# Tuning a minibinder against a Halobacteriovorax peptidase-domain protein

The starting design is a 68-residue minibinder that rests two helices against a Peptidase S24/S26A/S26B/S26C domain-containing protein from Halobacteriovorax marinus.

Target sequence: MNIQNNEIDLGMAKKLLSSKGEFEINILSNSMSPLFKKGDRLKIIEVKEDLKRYDIIVFLRDGKFVVHYIWRINGVSKKSFITRSLENPHEDELPVQKSEVLGILKDVQLSMSKKIYLSLRYGI

Starting binder: MRELFPNGNPSEEDRRRFRRHLLRTIRRLAEEYGLSDEEVERYFEELAEEFPRIFAELAREEIRRARQ

The two are predicted to dock like this:
Amino acid sequence: MNIQNNEIDLGMAKKLLSSKGEFEINILSNSMSPLFKKGDRLKIIEVKEDLKRYDIIVFLRDGKFVVHYIWRINGVSKKSFITRSLENPHEDELPVQKSEVLGILKDVQLSMSKKIYLSLRYGI
Amino acid sequence: MRELFPNGNPSEEDRRRFRRHLLRTIRRLAEEYGLSDEEVERYFEELAEEFPRIFAELAREEIRRARQ
């Protein structure tokens, strides 16, 4: 099943993901280029374990799914995250609440070398 | 990045500081992701080899902006 970029119901998407185990989304921007680009179709799976830095999450913002990586995790409860894209030298402005997260990418992740580079480039 | 190479031309001391920072960074990630000692050494060697290219590009950009 494909989730469109218009007026998305996160609750319905989560139920479908739980039911099917995975589904595809269509990438709408180049913000994570060259890892993936506009027009790519990527599989999403449920979050089964605690999220950590550099996990690539799919979350709801302004009625659309956004696919960025976790840069920082807020608080002991791990209920919110600061994200980044690969194209933007700045952190995303608004924290992502755990309740806004649909899932993580199945077969796409930042390489260890890339994680190390990003840690050096942007600090702790 | 500016704190590591403020002038864009790293001294020998700057290079030693960067290599320590690089190793520290890799070891932190190794704890989180369960990397072996061999993997840590491999990533260190790979990225230390790329260091002049990556950080020279960043340093040149910082110098160019400072001269505007």

Most contacts fall on a target helix that displays M112, I116, Y117 and L120 beside K115 and R121. The binder's first helix contributes H21, L22, T25, I26, L29 and Y33, its connecting loop L35, and its second helix Y43, L47, I54, F55 and L58.

All structures and outcomes here come from computer prediction, not from experiment. Every mutation is in the binder, and each mutant is compared with the parent sequence, the best design up to that point.

## T25L

Does T25L help or hurt?

Prediction: It hurts. T25, in the first helix, touches target L120. Leucine might seem a natural partner, but the mutant cannot be placed confidently on the target. The larger side chain may crowd this spot.

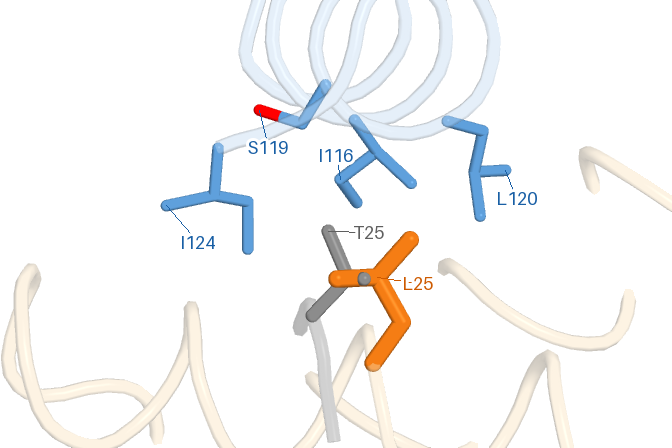
T25L near target I116, S119, L120 and I124, with the old side chain gray, the new one orange and target residues blue. Only one of the repeated predictions is pictured each time, with dashes for its possible hydrogen bonds; the text counts only contacts that most of the models share.

## L29V

Is L29V worth synthesizing if the goal is tighter binding?

Prediction: Probably not; binding looks unchanged. From the first helix, L29 reaches target M112, K115 and I116, while the shorter valine reaches only I116. Binder Y33 loses target K52, and T25 gains target S119. A smaller hydrophobic residue seems sufficient here.

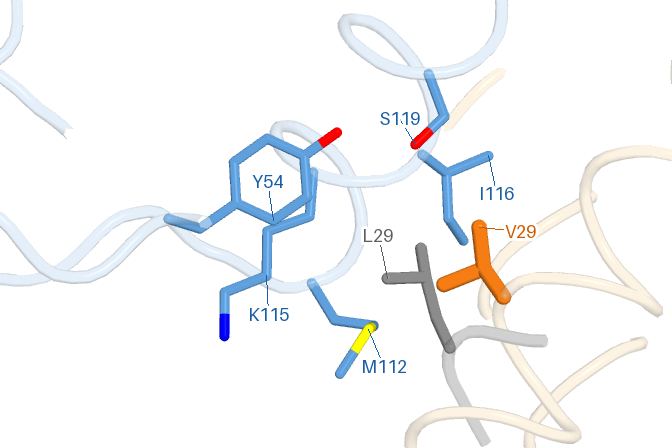
L29V with target Y54, M112, K115, I116 and S119.

## H21R and L58M

Do H21R and L58M together improve binding?

Prediction: Yes, an improvement. In the first helix, arginine keeps histidine's contact with target L120 and adds a hydrogen bond to its backbone. In the second, methionine lies against L120, whereas leucine met target R121. T25 also gains target S119, and L29 loses target M112. This comparison cannot divide the credit, and both mutations enter the parent sequence.

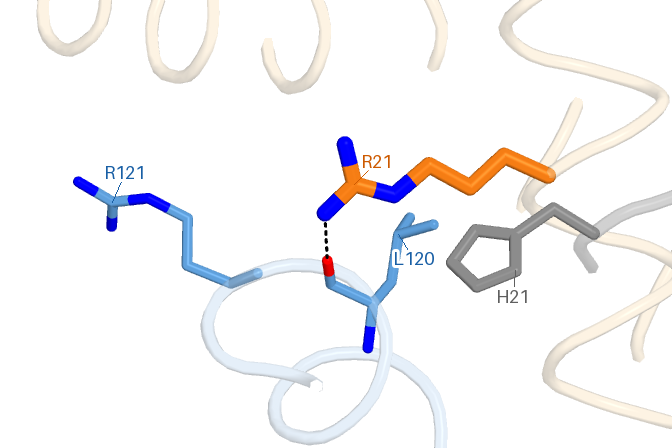
H21R with target L120 and R121.

## Y33W and R53N

Does combining Y33W with R53N strengthen binding?

Prediction: No, binding gets much weaker. Y33, in the first helix, contacts target K52, M112 and K115 and hydrogen-bonds to the backbone of target R53. The binder's own R53, in the second helix, only grazes target Y117. The mutant has no reliable modelled position, and either mutation, or both, could be responsible.

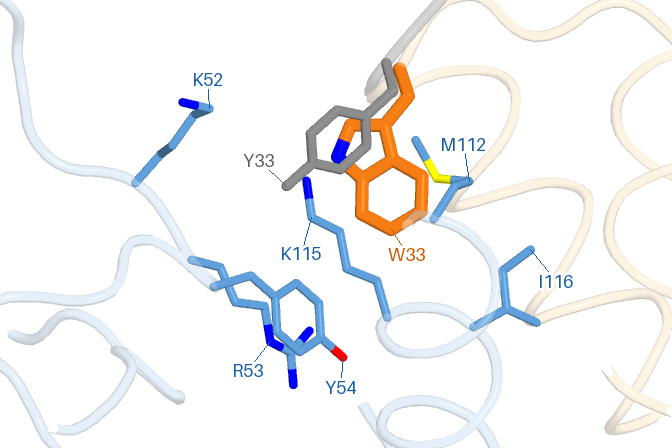
Y33W with target K52, R53, Y54, M112, K115 and I116.

## A56V

Does A56V help or hurt?

Prediction: It hurts badly. A56, in the second helix, makes no consistent target contact, yet the mutant no longer settles into a confident arrangement. Contacts do not explain this. Valine suits helices less well than alanine, so it may disturb the binder itself.

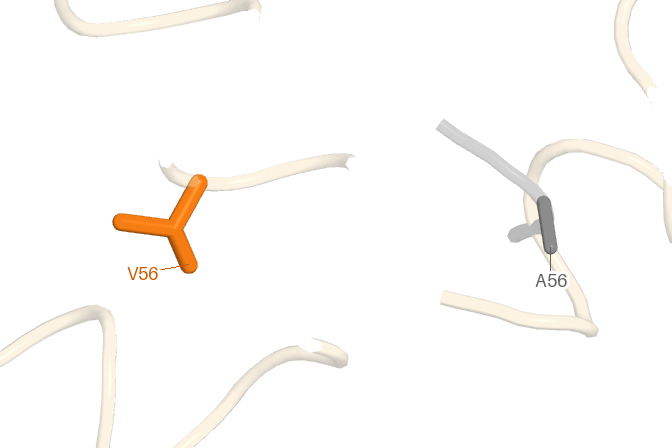
A56V, with the mutant laid onto the earlier design's pose and no target residue close enough to draw.

## L29R

Is L29R worth making in pursuit of tighter binding?

Prediction: No, it probably binds worse. Leucine's contacts with target K115 and I116 give way to a hydrogen bond with the backbone of target I124, and binder Y33 loses K115. The arginine also sits near target R53. Charge repulsion and lost hydrophobic packing probably outweigh the new bond.

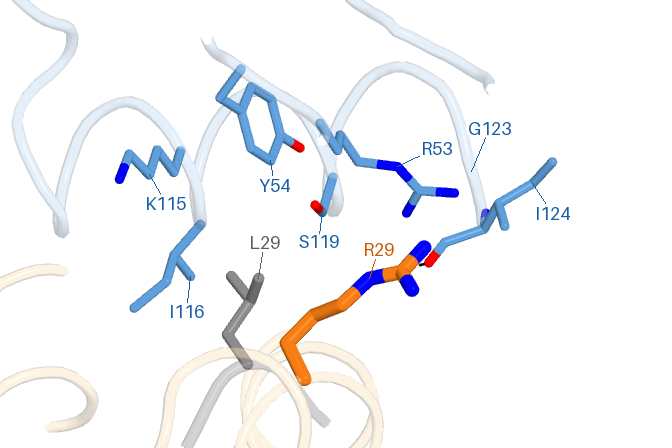
L29R with target R53, Y54, K115, I116, S119, G123 and I124.

## A56V and M58L

Does pairing A56V with M58L improve binding?

Prediction: No, a regression. Position 56 still has no steady target partner, and restoring leucine at 58 moves that contact from target L120 to R121. L29 regains target M112 while T25 loses target S119. A56V alone is already unfavorable, so leucine's role remains unclear.

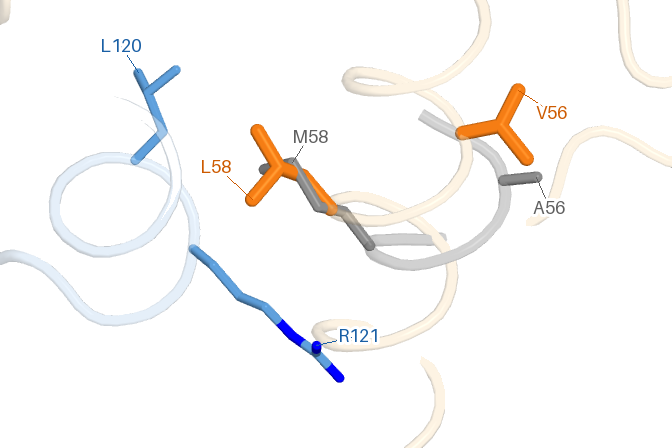
M58L and A56V, with target L120 and R121.

## E61D

Does E61D strengthen binding?

Prediction: Yes, it strengthens binding. E61, in the second helix, has no lasting target contact, but aspartate forms a salt bridge with target R121. The charge is the same, so the shorter side chain presumably positions it better. D61 joins the parent sequence.

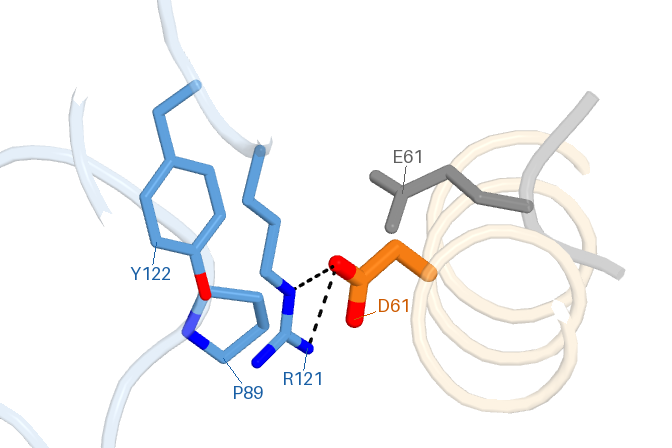
E61D with target P89, R121 and Y122.

## M58L

Does M58L on its own help or hurt?

Prediction: It hurts. In this parent sequence, M58 only brushes target R121. Leucine makes fuller contact, but binder R64 now lies near R121 too, which may cause repulsion. The result suggests that L58M contributes to the earlier predicted gain.

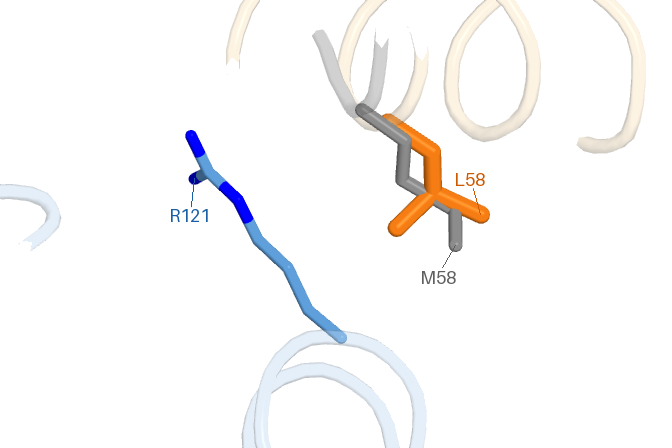
M58L with target R121.

## D61G

Would D61G be worth synthesizing for tighter binding?

Prediction: No, it probably binds worse. Glycine gives up the salt bridge to target R121 and offers no contact in return. That supports a role for aspartate, although glycine may also loosen the helix.

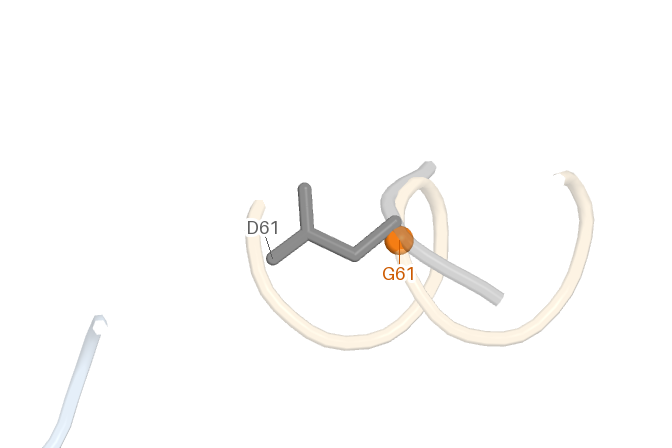
D61G, with the old binder laid onto the new pose and no target residue close enough to draw.

## Y43W and E46Y

Are Y43W and E46Y together an improvement?

Prediction: No, a large regression. Both lie in the second helix. Tryptophan keeps tyrosine's contacts with target M112, S113 and I116, but Y46 loses glutamate's hydrogen bond to S113.

Elsewhere, D61 loses its salt bridge, E57 its hydrogen bond to target Y117, and T25 its contact with target S119. L29 gains target Y54, M58 gains Y117, and E32 bonds to the backbone of target R53. Such scattered changes suggest the binder shifts, though neither mutation can be singled out.

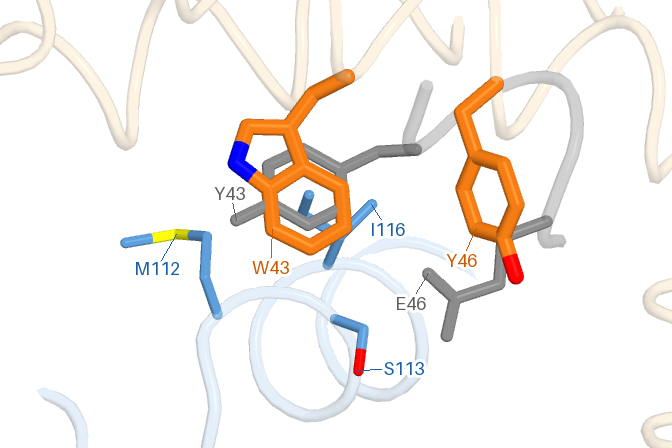
Y43W and E46Y with target M112, S113 and I116.

## P52F

Does P52F strengthen binding?

Prediction: Yes, it strengthens binding. Neither residue at this second-helix position steadily touches the target, but the neighbors rearrange. Binder F51 gains target I116 and Y117, and L47 gains target S113. Meanwhile Y43 and E46 lose S113, and binder I54 loses Y117.

Proline tends to kink helices, so replacing it may let F51 settle against the target. F52 is carried into the parent sequence.

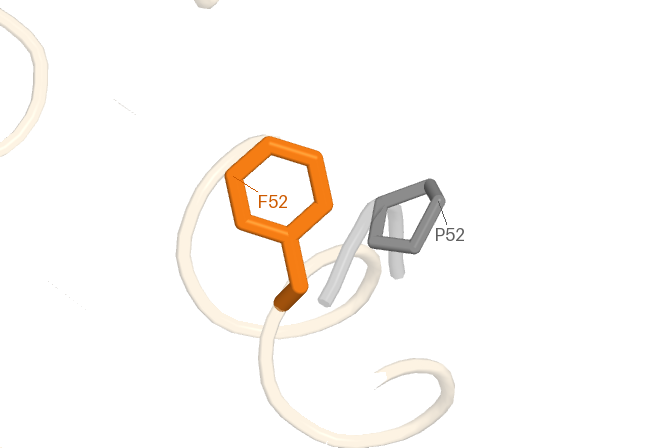
P52F, with the old binder laid onto the new pose and no target residue close enough to draw.

## L29W and L35Y

Do L29W and L35Y together help or hurt?

Prediction: They hurt badly. W29 keeps target Y54 and K115 and hydrogen-bonds to S119, but loses M112 and I116. In the loop, Y35 touches target M112 as leucine does, while binder Y33 loses K115. Losing I116, which the tolerated valine at 29 retains, may matter, but L35Y could share the blame.

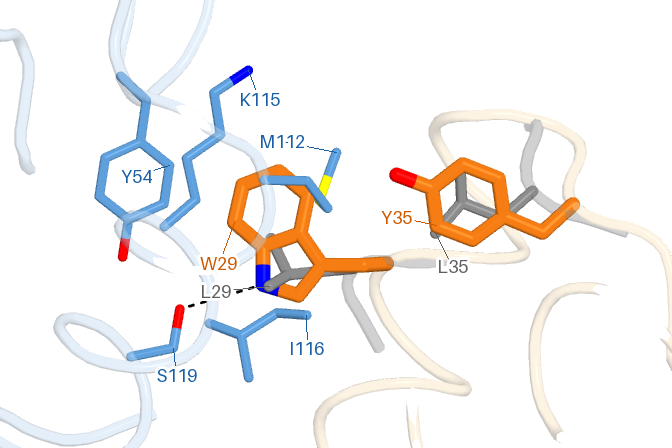
L29W and L35Y with target Y54, M112, K115, I116 and S119.

## Y33W

Is Y33W alone worth synthesizing for tighter binding?

Prediction: Probably not; binding looks unchanged. Tryptophan preserves the contacts with target K52, M112 and K115 and the backbone hydrogen bond to target R53, and adds target Y54. Either ring seems to fit. This casts suspicion on R53N in the earlier pair, although the parent sequence has since changed.

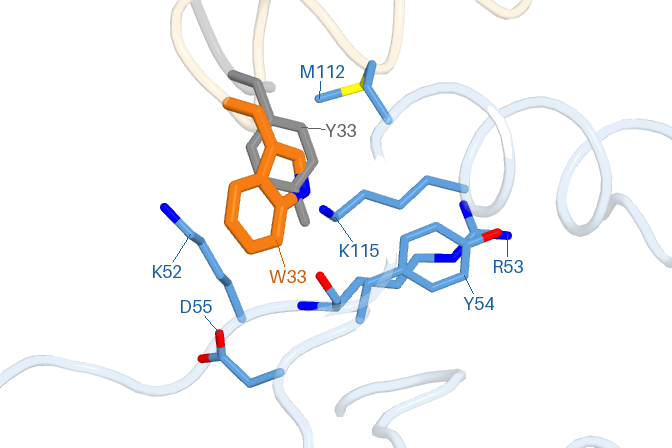
Y33W with target K52, R53, Y54, D55, M112 and K115.

## R21K

Does R21K improve binding?

Prediction: No; binding is neither better nor worse. In this parent sequence, R21 rests against target L120 without the earlier hydrogen bond. Lysine does the same, probably through its similar hydrocarbon stem.

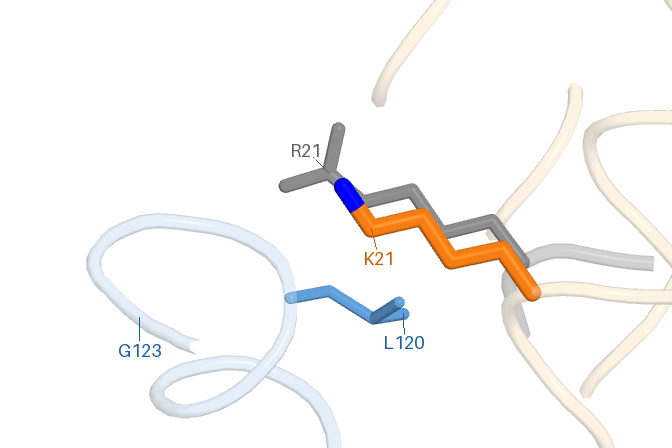
R21K with target L120 and G123.

## M58W

Does M58W strengthen binding?

Prediction: No, binding stays about the same. Methionine now touches target Y117 and R121, and tryptophan keeps only R121. Target L120 gains binder F51 but loses R21. Since tryptophan is tolerated and leucine is unfavorable, size alone does not explain this position.

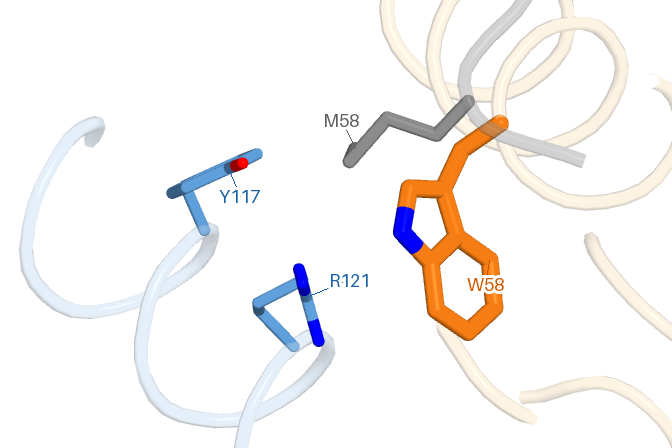
M58W with target Y117 and R121.

## R21L

Does R21L help or hurt?

Prediction: Neither. Leucine takes over the contact with target L120, which binder F51 also reaches. The positive charge appears dispensable, suggesting that position 21 mainly supplies nonpolar surface.

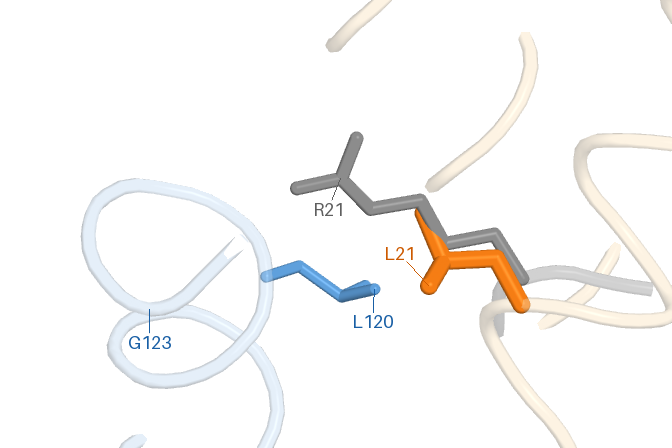
R21L with target L120 and G123.

## The resulting design

The best design carries H21R, P52F, L58M and E61D. It is predicted to bind far better than the starting design, with a confidently modelled interface.

Final binder: MRELFPNGNPSEEDRRRFRRRLLRTIRRLAEEYGLSDEEVERYFEELAEEFFRIFAEMARDEIRRARQ

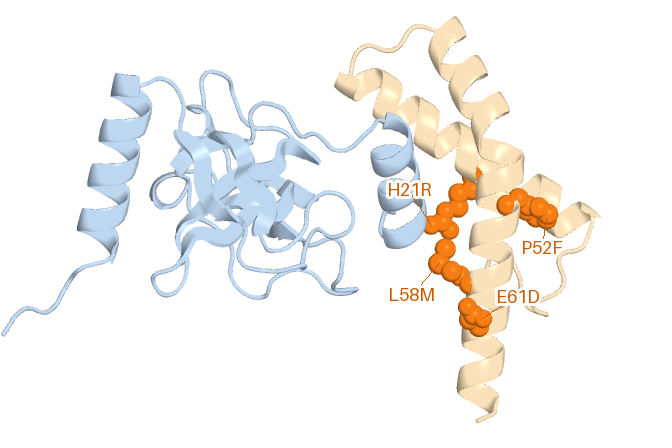
The whole final complex, with the target pale blue, the binder pale orange and side chains that differ from the start as orange spheres.

## What this target wants

The predictions favor hydrophobic coverage of the target helix. Binder I26, L29, Y43, L47 and F51 surround target I116, while L29, Y33, L35 and Y43 cover M112. F51, F55 and M58 meet target Y117, and F18, R21 and F55 meet L120. At the edge, binder Y33 and R28 hydrogen-bond to the backbones of target R53 and I124, respectively.

The favored side chains are leucine or valine at binder position 29, tyrosine or tryptophan at 33, and threonine over leucine at 25. Position 21 accepts arginine, lysine or leucine, and 58 prefers methionine or tryptophan to leucine. Aspartate is favored at 61, near target R121, although its salt bridge is not a steady feature of the final model. Away from the interface, phenylalanine over proline at 52 and alanine over valine at 56 suggest that the second helix's shape matters too.

The predictions argue against arginine at 29, near the target's positive charges, and glycine at 61. They also disfavor the pairs L29W with L35Y, Y43W with E46Y, and Y33W with R53N.